# Reading a nanobody's interface with a cupin protein

The target is a cupin domain-containing protein from Aliamphritea, possibly just one domain of it: MAIFKMAGVQRAVTEALDDWGDTPVPEDGPASKLRGLAQTFDDDRVEVGVWEASPGRWRRQIEQAEMCYFLAGHCSYTDEAGVTTDIRAGDLLYFPANSLGIWEIHQPSRKVFIVHQ

The starting binder is a nanobody (VHH): QVQLQESGGGLVQPGGSLRLSCAASGDLSEFKRVGWYRQAPGHQRELVAVKYRGGRASYTESVKGRFTISRDNARKMVYLQMNSLKPEDTAVYYCNAGKSISSDRDTTKSLYWGQGTQVTVSS

Co-folded model of the target and the binder:
């Protein structure tokens, strides 16, 4: 398999992002709107992509461990222990498998991510 | 559009077993993952088990070794075998099916939920 490149994830890719739809169960207020591009590899065991979310708040369980890097925006994740992680452009996060919490998008936010089974 | 319907819940004593079933109205082979979640009164819905199209399964820590998720695409069914039940397992159990491998892409266009079945574990 050839090397995969997603060019211009900071800005140039913006017009190519697919409309993924609304988050299904917002906690309160409007649903976040998700846009992105993603590619899977290794018989659907790896997913790599760009994700963009409008303001909103929803419960997010992260079944597979995920690494992500935020390119823009401001959001937070509050875990089951009540600990809130503040997230801004330039932050790298690692979510252990089965992380459980509330995701809140304060300003339109964009990240790159990898999920591996 | 796929509809999901759970069955098999009920009242059971601690240490007992139940098998939950989830019937899909359409083809399950297009879904990259299926899962079981639960919600107790006053708590948020939490993952119990997930199974990927390639066969790998993952479980929340509190149910490992006691619960087993399986899927039968030919019968359009997802199952949860629950053994050694505890009062803490009391909840409404929901099945779901997702068209993507990760929750990053879960939206009203890609993730489908059942209506739930009650499991009550009490002496």
């Amino acid at each position: 398999m050839a090397i995969f490149k997603m060019a211009g994830v900071q800005r140039a890719v913006t017009e190519a992002l697919d409309d993924w739809g609304d988050t299904p169960v917002p906690e309160d207020g409007p649903a976040s709107k998700l846009r992105g591009l993603a590619q899977t590899f290794d018989d659907d065991r790896v997913e790599v992509g760009v994700w963009e979310a409008s303001p909103g708040r929803w419960r997010r369980q992260i079944e597979q461990a995920e690494m992500c890097y935020f390119l823009a925006g401001h959001c937070s994740y509050t875990d089951e222990a009540g600990v809130t992680t503040d997230i801004r452009a330039g932050d790298l996060l690692y979510f252990p498998a089965n992380s459980l919490g509330i995701w809140e998008i304060h300003q339109p936010s964009r990240k790159v991510f990898i999920v591996h089974q | 559009q796929v509809q999901l319907q759970e069955s098999g819940g009920g009242l059971v004593q601690p240490g007992g077993s139940l098998r939950l079933s989830c019937a899909a109205s359409g083809d399950l082979s297009e879904f990259k993952r299926v899962g079981w979640y639960r919600q107790a009164p006053g708590h948020q819905r939490e993952l119990v088990a997930v199974k990927y199209r390639g066969g790998r399964a993952s479980y929340t820590e509190s149910v490992k070794g006691r619960f087993t998720i399986s899927r039968d695409n030919a019968r359009k069914m997802v199952y949860l075998q629950m053994n050694s039940l505890k009062p803490e397992d009391t909840a409404v159990y929901y099945c779901n099916a997702g068209k993507s491998i990760s929750s990053d892409r879960d939206t009203t266009k890609s993730l489908y939920w059942g209506q739930g079945t009650q499991v009550t574990v009490s002496s």

Numbering is sequential along each chain, not by an antibody scheme. The binder's CDR3 lies across the target's strands, from Trp20 and Asp22 to Glu47, Trp51 and Lys111. CDR2 and the framework meet target loops bearing Asp44, Glu63, Gln64 and Gln117. Every structure and binding effect here is computed, not measured. All mutations are in the binder, and each variant is built on and compared with the best so far, the working design.

## CDR2 and the middle of CDR3

What do G54S and D106M do together? In CDR2, Gly54 has no lasting target contact, while CDR3's Asp106 grazes the target's Thr23, Pro24 and Leu34. The variant ranks better and becomes the working design. Ser54 hydrogen-bonds to target Gln117, and Met106 brushes Pro24, Gln61 and Glu63. The added bond or the removal of an acid from an acidic neighborhood could be responsible.

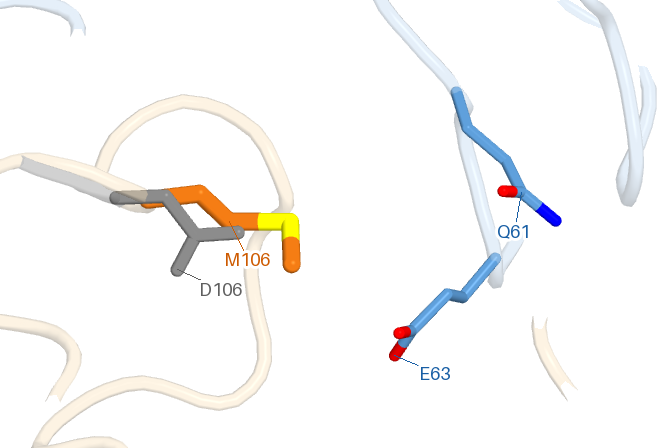
D106M near target Gln61 and Glu63, with the old side chain gray, the new one orange and target residues blue. Here and below, any dashes link polar atoms that lie close in one sampled model; only those that persist from model to model count as bonds in the text.

How does D104L fare with S110R? Asp104 forms salt bridges with the target's Arg60 and Lys111 and bonds to Trp51 through its backbone, though it lies near Glu66. Ser110 skims target Trp20. The pair is predicted to weaken binding and is dropped. Arg110 rests against Trp20 and Leu104 against Arg60 and Glu66, which probably cannot make up for the lost salt bridges.

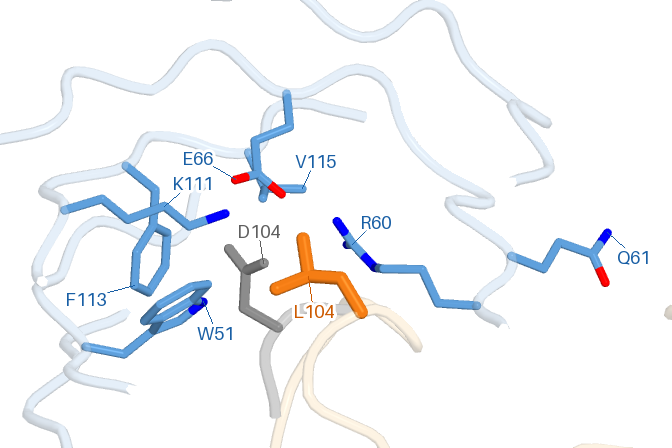
D104L among target residues including Trp51, Arg60, Glu66 and Lys111.

What follows from V50N, Y52F and K99L? Val50 scarcely reaches the target's Glu63, Tyr52 hydrogen-bonds to it while leaning on Gln64 and Gln117, and Lys99 has no regular partner. This variant outperforms the working design in silico and replaces it. Asn50 takes over the bond to Glu63, Phe52 keeps the ring contacts, and Leu99 stays clear of the target. Binder Asp104 loses its bridge to Arg60, which now bonds to Met106's backbone. Asparagine plausibly suits the acid better than valine, but the credit is shared.

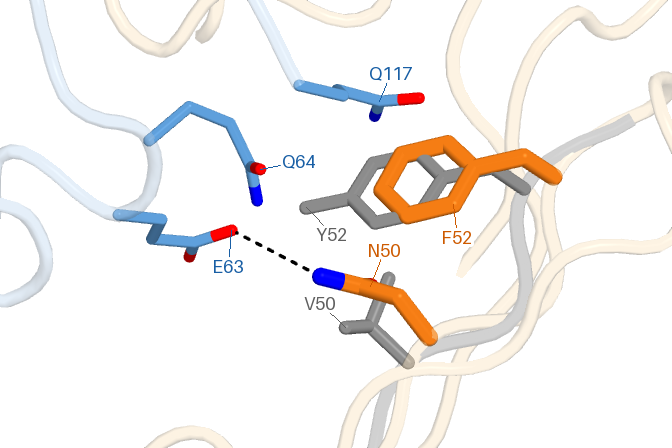
Y52F and V50N beside target Glu63, Gln64 and Gln117.

What about M106D alone, undoing that bonded residue's earlier mutation? Met106 holds the target's Arg60 through its backbone. The predicted effect is negative, so methionine stays. The bond disappears and Asp106 sits near target Glu63, suggesting that a negative charge is unwelcome here.

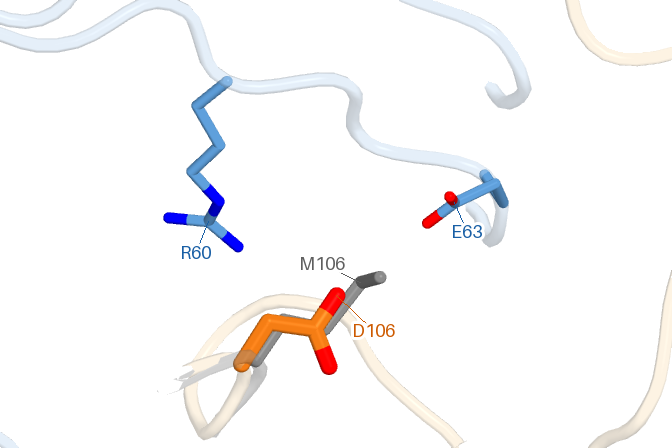
M106D with target Arg60 and Glu63.

What happens with S58D in CDR2? Ser58 only just reaches the target's Gln64. The variant is a better predicted binder and is carried forward. Asp58 hydrogen-bonds to Gln64, probably because its longer side chain can accept a bond from the glutamine amide.

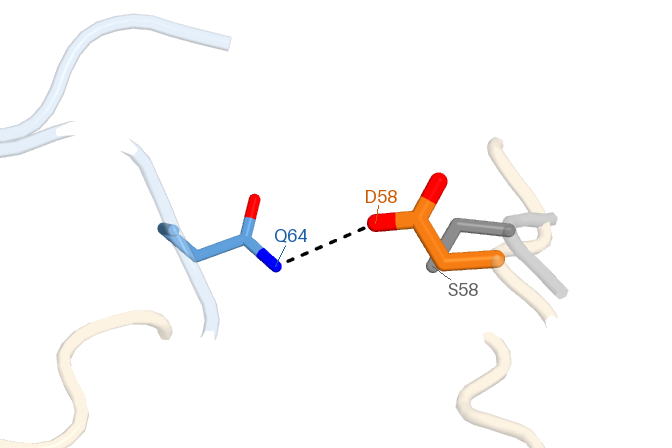
S58D beside target Gln64.

How do F52Y, S54G and M106D combine? Phe52 lies against the target's Gln64 and Gln117, Ser54 now only brushes Asp43, Arg45 and Gln117, and Met106 meets Arg60 and Glu63. The variant ranks far worse and is discarded. Tyr52 adds a bond to Gln64, but Gly54 merely grazes Asp43, Asp106 again nears Glu63, and binder Asn50 loses its bond to that glutamate. Any of the mutations may contribute.

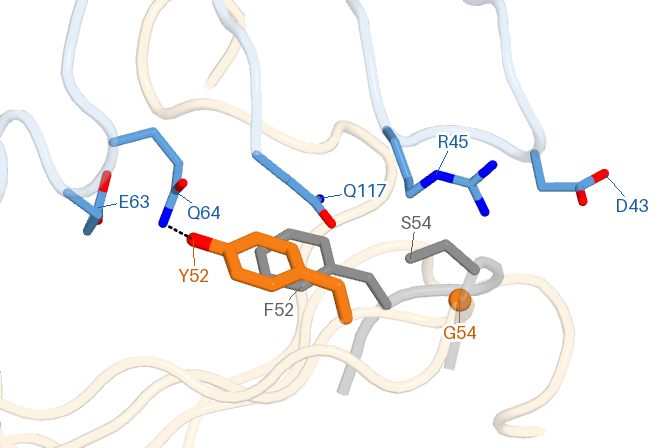
F52Y and S54G with target Asp43, Arg45, Glu63, Gln64 and Gln117.

## CDR3 against the target's strands

What does I101R do? Ile101 nestles against the target's Val46, Glu47, Val115 and Gln117. Arginine is predicted to weaken binding greatly, and isoleucine stays. Arg101 hydrogen-bonds to Gln64 and the backbone of target Asp44 and Arg45, but leaves both valines, while binder Asp58 loses Gln64. The new polar bonds apparently cannot replace a snug hydrophobic fit.

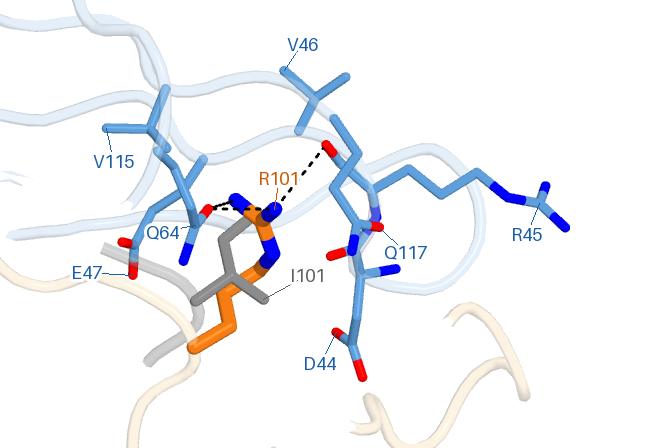
I101R amid target Asp44, Arg45, Val46, Glu47, Gln64, Val115 and Gln117.

And R53K, I101K and T107H together? Arg53 forms a salt bridge with the target's Asp44, Ile101 covers the valines, and Thr107 bonds to Trp20's backbone while touching Gly21, Asp22 and Leu34. The combination is a far poorer predicted binder and is set aside. Its placement on the target is too uncertain to read contacts from, so no single mutation can be blamed.

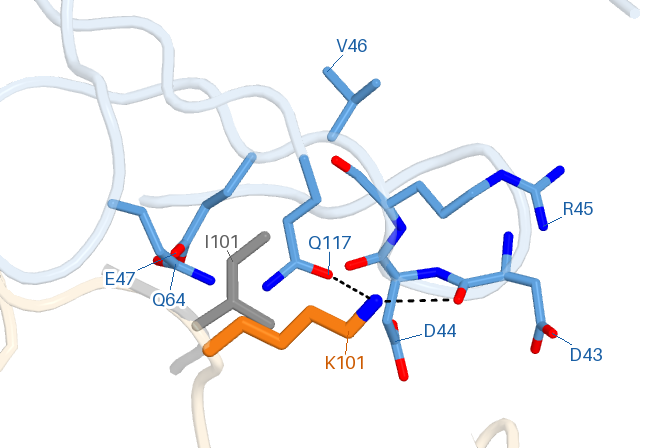
I101K near target residues including Asp44, Val46, Glu47 and Gln117.

How does a small polar residue do in I101S? Again the mutation replaces the isoleucine touching target Val46 and Val115. It underperforms badly in silico and is not kept. Ser101 makes only glancing contact with the target's Asp44, Gln64 and Gln117. Taken with arginine, this suggests that the position needs nonpolar bulk.

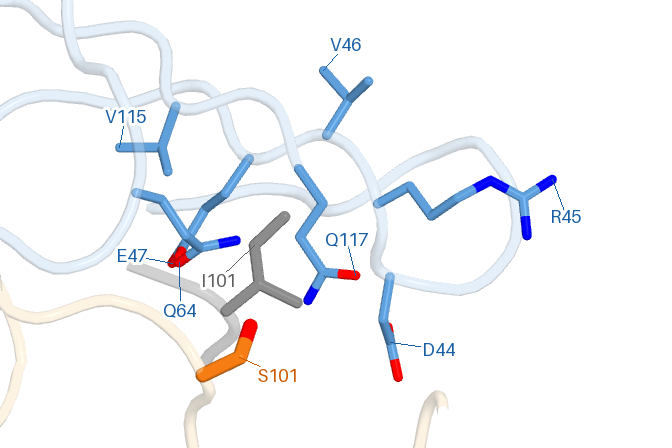
I101S with target residues including Asp44, Val46, Gln64, Val115 and Gln117.

What comes of S102K with R105T? Ser102's backbone bonds to the target's Glu47, and Arg105 lies against Trp20. The predicted effect is strongly negative, so neither is adopted. Lys102 gains a salt bridge to target Glu66 and touches Phe113 and Val115, but approaches the like-charged Lys111 and gives up Glu47. Thr105 loses hold of the target. Either loss could matter.

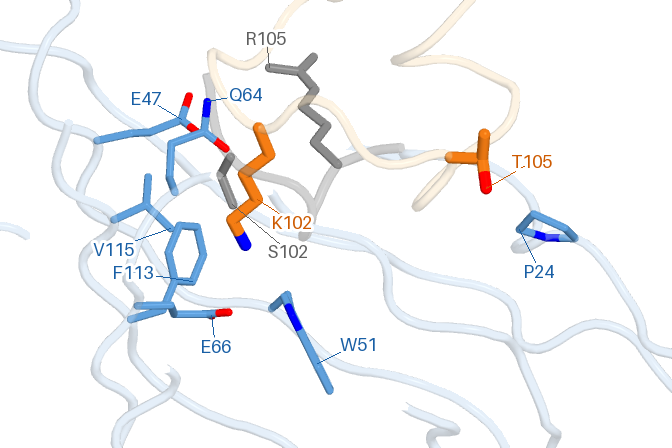
S102K and R105T with target residues including Glu47, Trp51, Glu66, Phe113 and Val115.

## The CDR2 ring and CDR1

What does F52Y do by itself? Phe52 rests on the target's Gln64 and Gln117. The variant ranks far worse, leaving phenylalanine in place. Tyr52 keeps those contacts and hydrogen-bonds to Gln64, while binder Asp58 loses its own bond there. The hydroxyl may compete for that amide and unsettle neighboring contacts.

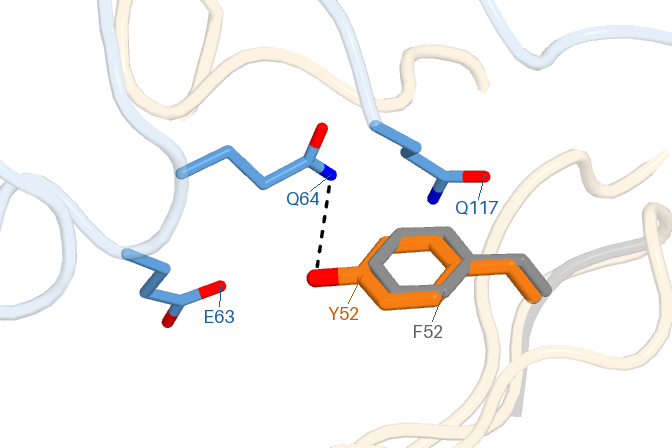
F52Y beside target Glu63, Gln64 and Gln117.

Does the charge reversal E30K matter? Glu30, in CDR1, makes no sustained contact with the target. Predicted binding is essentially unchanged, and the working design stands. Lys30 finds no partner either, which probably explains the indifference.

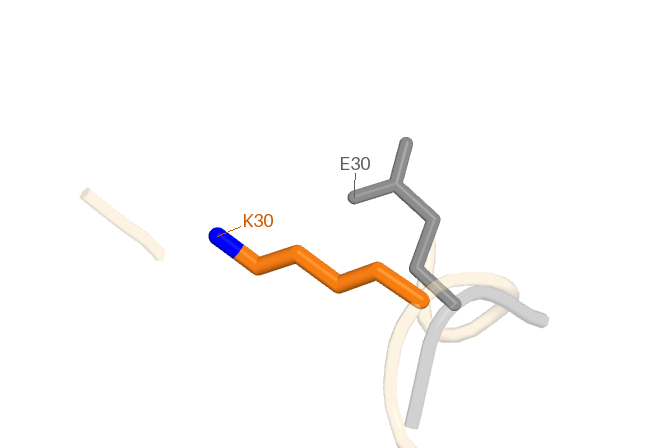
E30K, with no target residue near enough to draw.

## CDR3 along the Trp20 strand

How do M106D and T108P fare? Met106 meets the target's Arg60 and Glu63, while Thr108 pairs backbone to backbone with Asp22 and touches Pro24. The pair is predicted to weaken binding sharply and is dropped. Asp106 has no stable partner, and Pro108 only skims Asp22. Proline lacks a backbone NH, so it may disrupt the strand pairing, and binder Lys109 does lose its backbone bond to Trp20. However, M106D was already unfavorable alone.

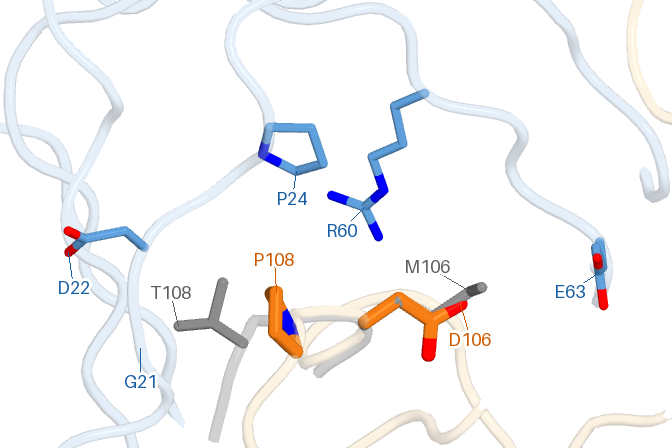
T108P and M106D with target Gly21, Asp22, Pro24, Arg60 and Glu63.

What is the effect of K109H? Lys109 forms a salt bridge with the target's Asp19, touches Gly21 and pairs with Trp20's backbone. The variant is a poorer predicted binder, so lysine remains. His109 preserves the backbone pairing but offers Asp19 only a hydrogen bond. Being shorter and mostly uncharged, it is probably a less suitable partner for the acid.

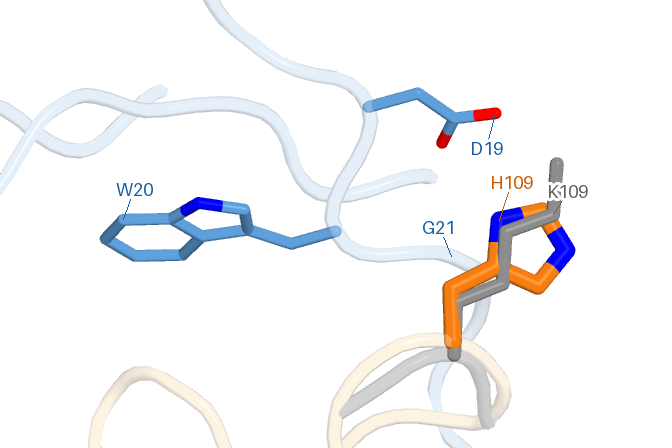
K109H beside target Asp19, Trp20 and Gly21.

## Around the Glu63 loop and Gln117

What about F52Y with S103M? Phe52 touches the target's Gln64 and Gln117, and Ser103 hydrogen-bonds to the backbone of Gln61 and Glu63. The variant falls far behind in silico and is not retained. Met103, lacking a hydroxyl, simply leans on Gln61, and Tyr52 again bonds to Gln64 as binder Asp58 lets go. Since F52Y alone has a large predicted cost, methionine's share is unclear.

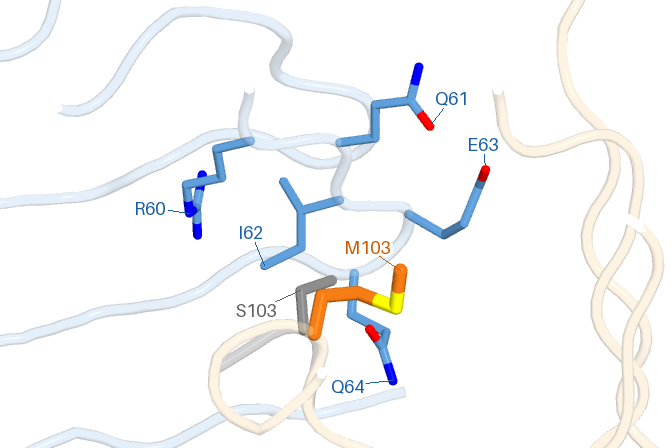
S103M along target Arg60, Gln61, Ile62, Glu63 and Gln64.

What does S54G do alone? Ser54 lightly touches the target's Asp43, Arg45 and Gln117. The variant ranks far worse, and serine stays. Gly54 just grazes Asp43, a change too small to explain the result. Glycine might make CDR2 too flexible.

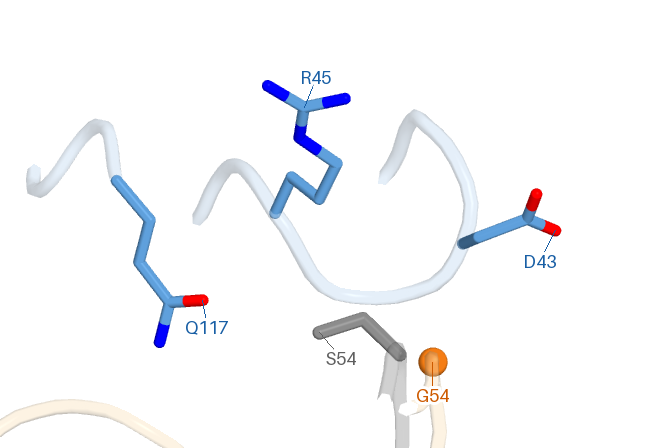
S54G near target Asp43, Arg45 and Gln117.

## What the target wants

The best design carries V50N, Y52F, G54S, S58D, K99L and D106M. It ranks far better than the start, with a confidently predicted interface: QVQLQESGGGLVQPGGSLRLSCAASGDLSEFKRVGWYRQAPGHQRELVANKFRSGRADYTESVKGRFTISRDNARKMVYLQMNSLKPEDTAVYYCNAGLSISSDRMTTKSLYWGQGTQVTVSS

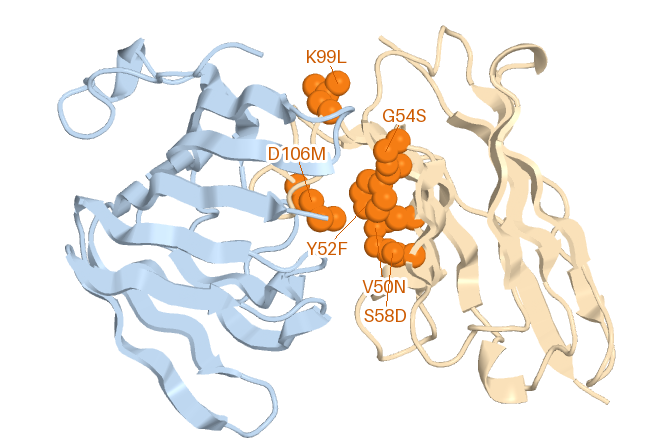
The final complex, with the target pale blue, the binder pale orange and side chains that differ from the start as orange spheres.

The predictions favor nonpolar bulk at binder position 101, against the target's Val46 and Val115. In CDR2 they favor phenylalanine at 52, serine at 54 and an aspartate at 58 bonding to target Gln64. In CDR3 they prefer methionine at 106, beside target Glu63, and lysine at 109, facing Asp19.

Other preferences rest only on combined mutations: Asn50 for the target's Glu63, Ser103 for the backbone of that loop, Asp104 for Lys111, and Thr107 and Thr108 along the Trp20 strand.

The predictions argue against arginine or serine at 101, tyrosine at 52 alongside Asp58, glycine at 54, aspartate at 106, histidine at 109 and probably proline at 108. They favor new hydrogen bonds that leave the existing packing and pairing intact.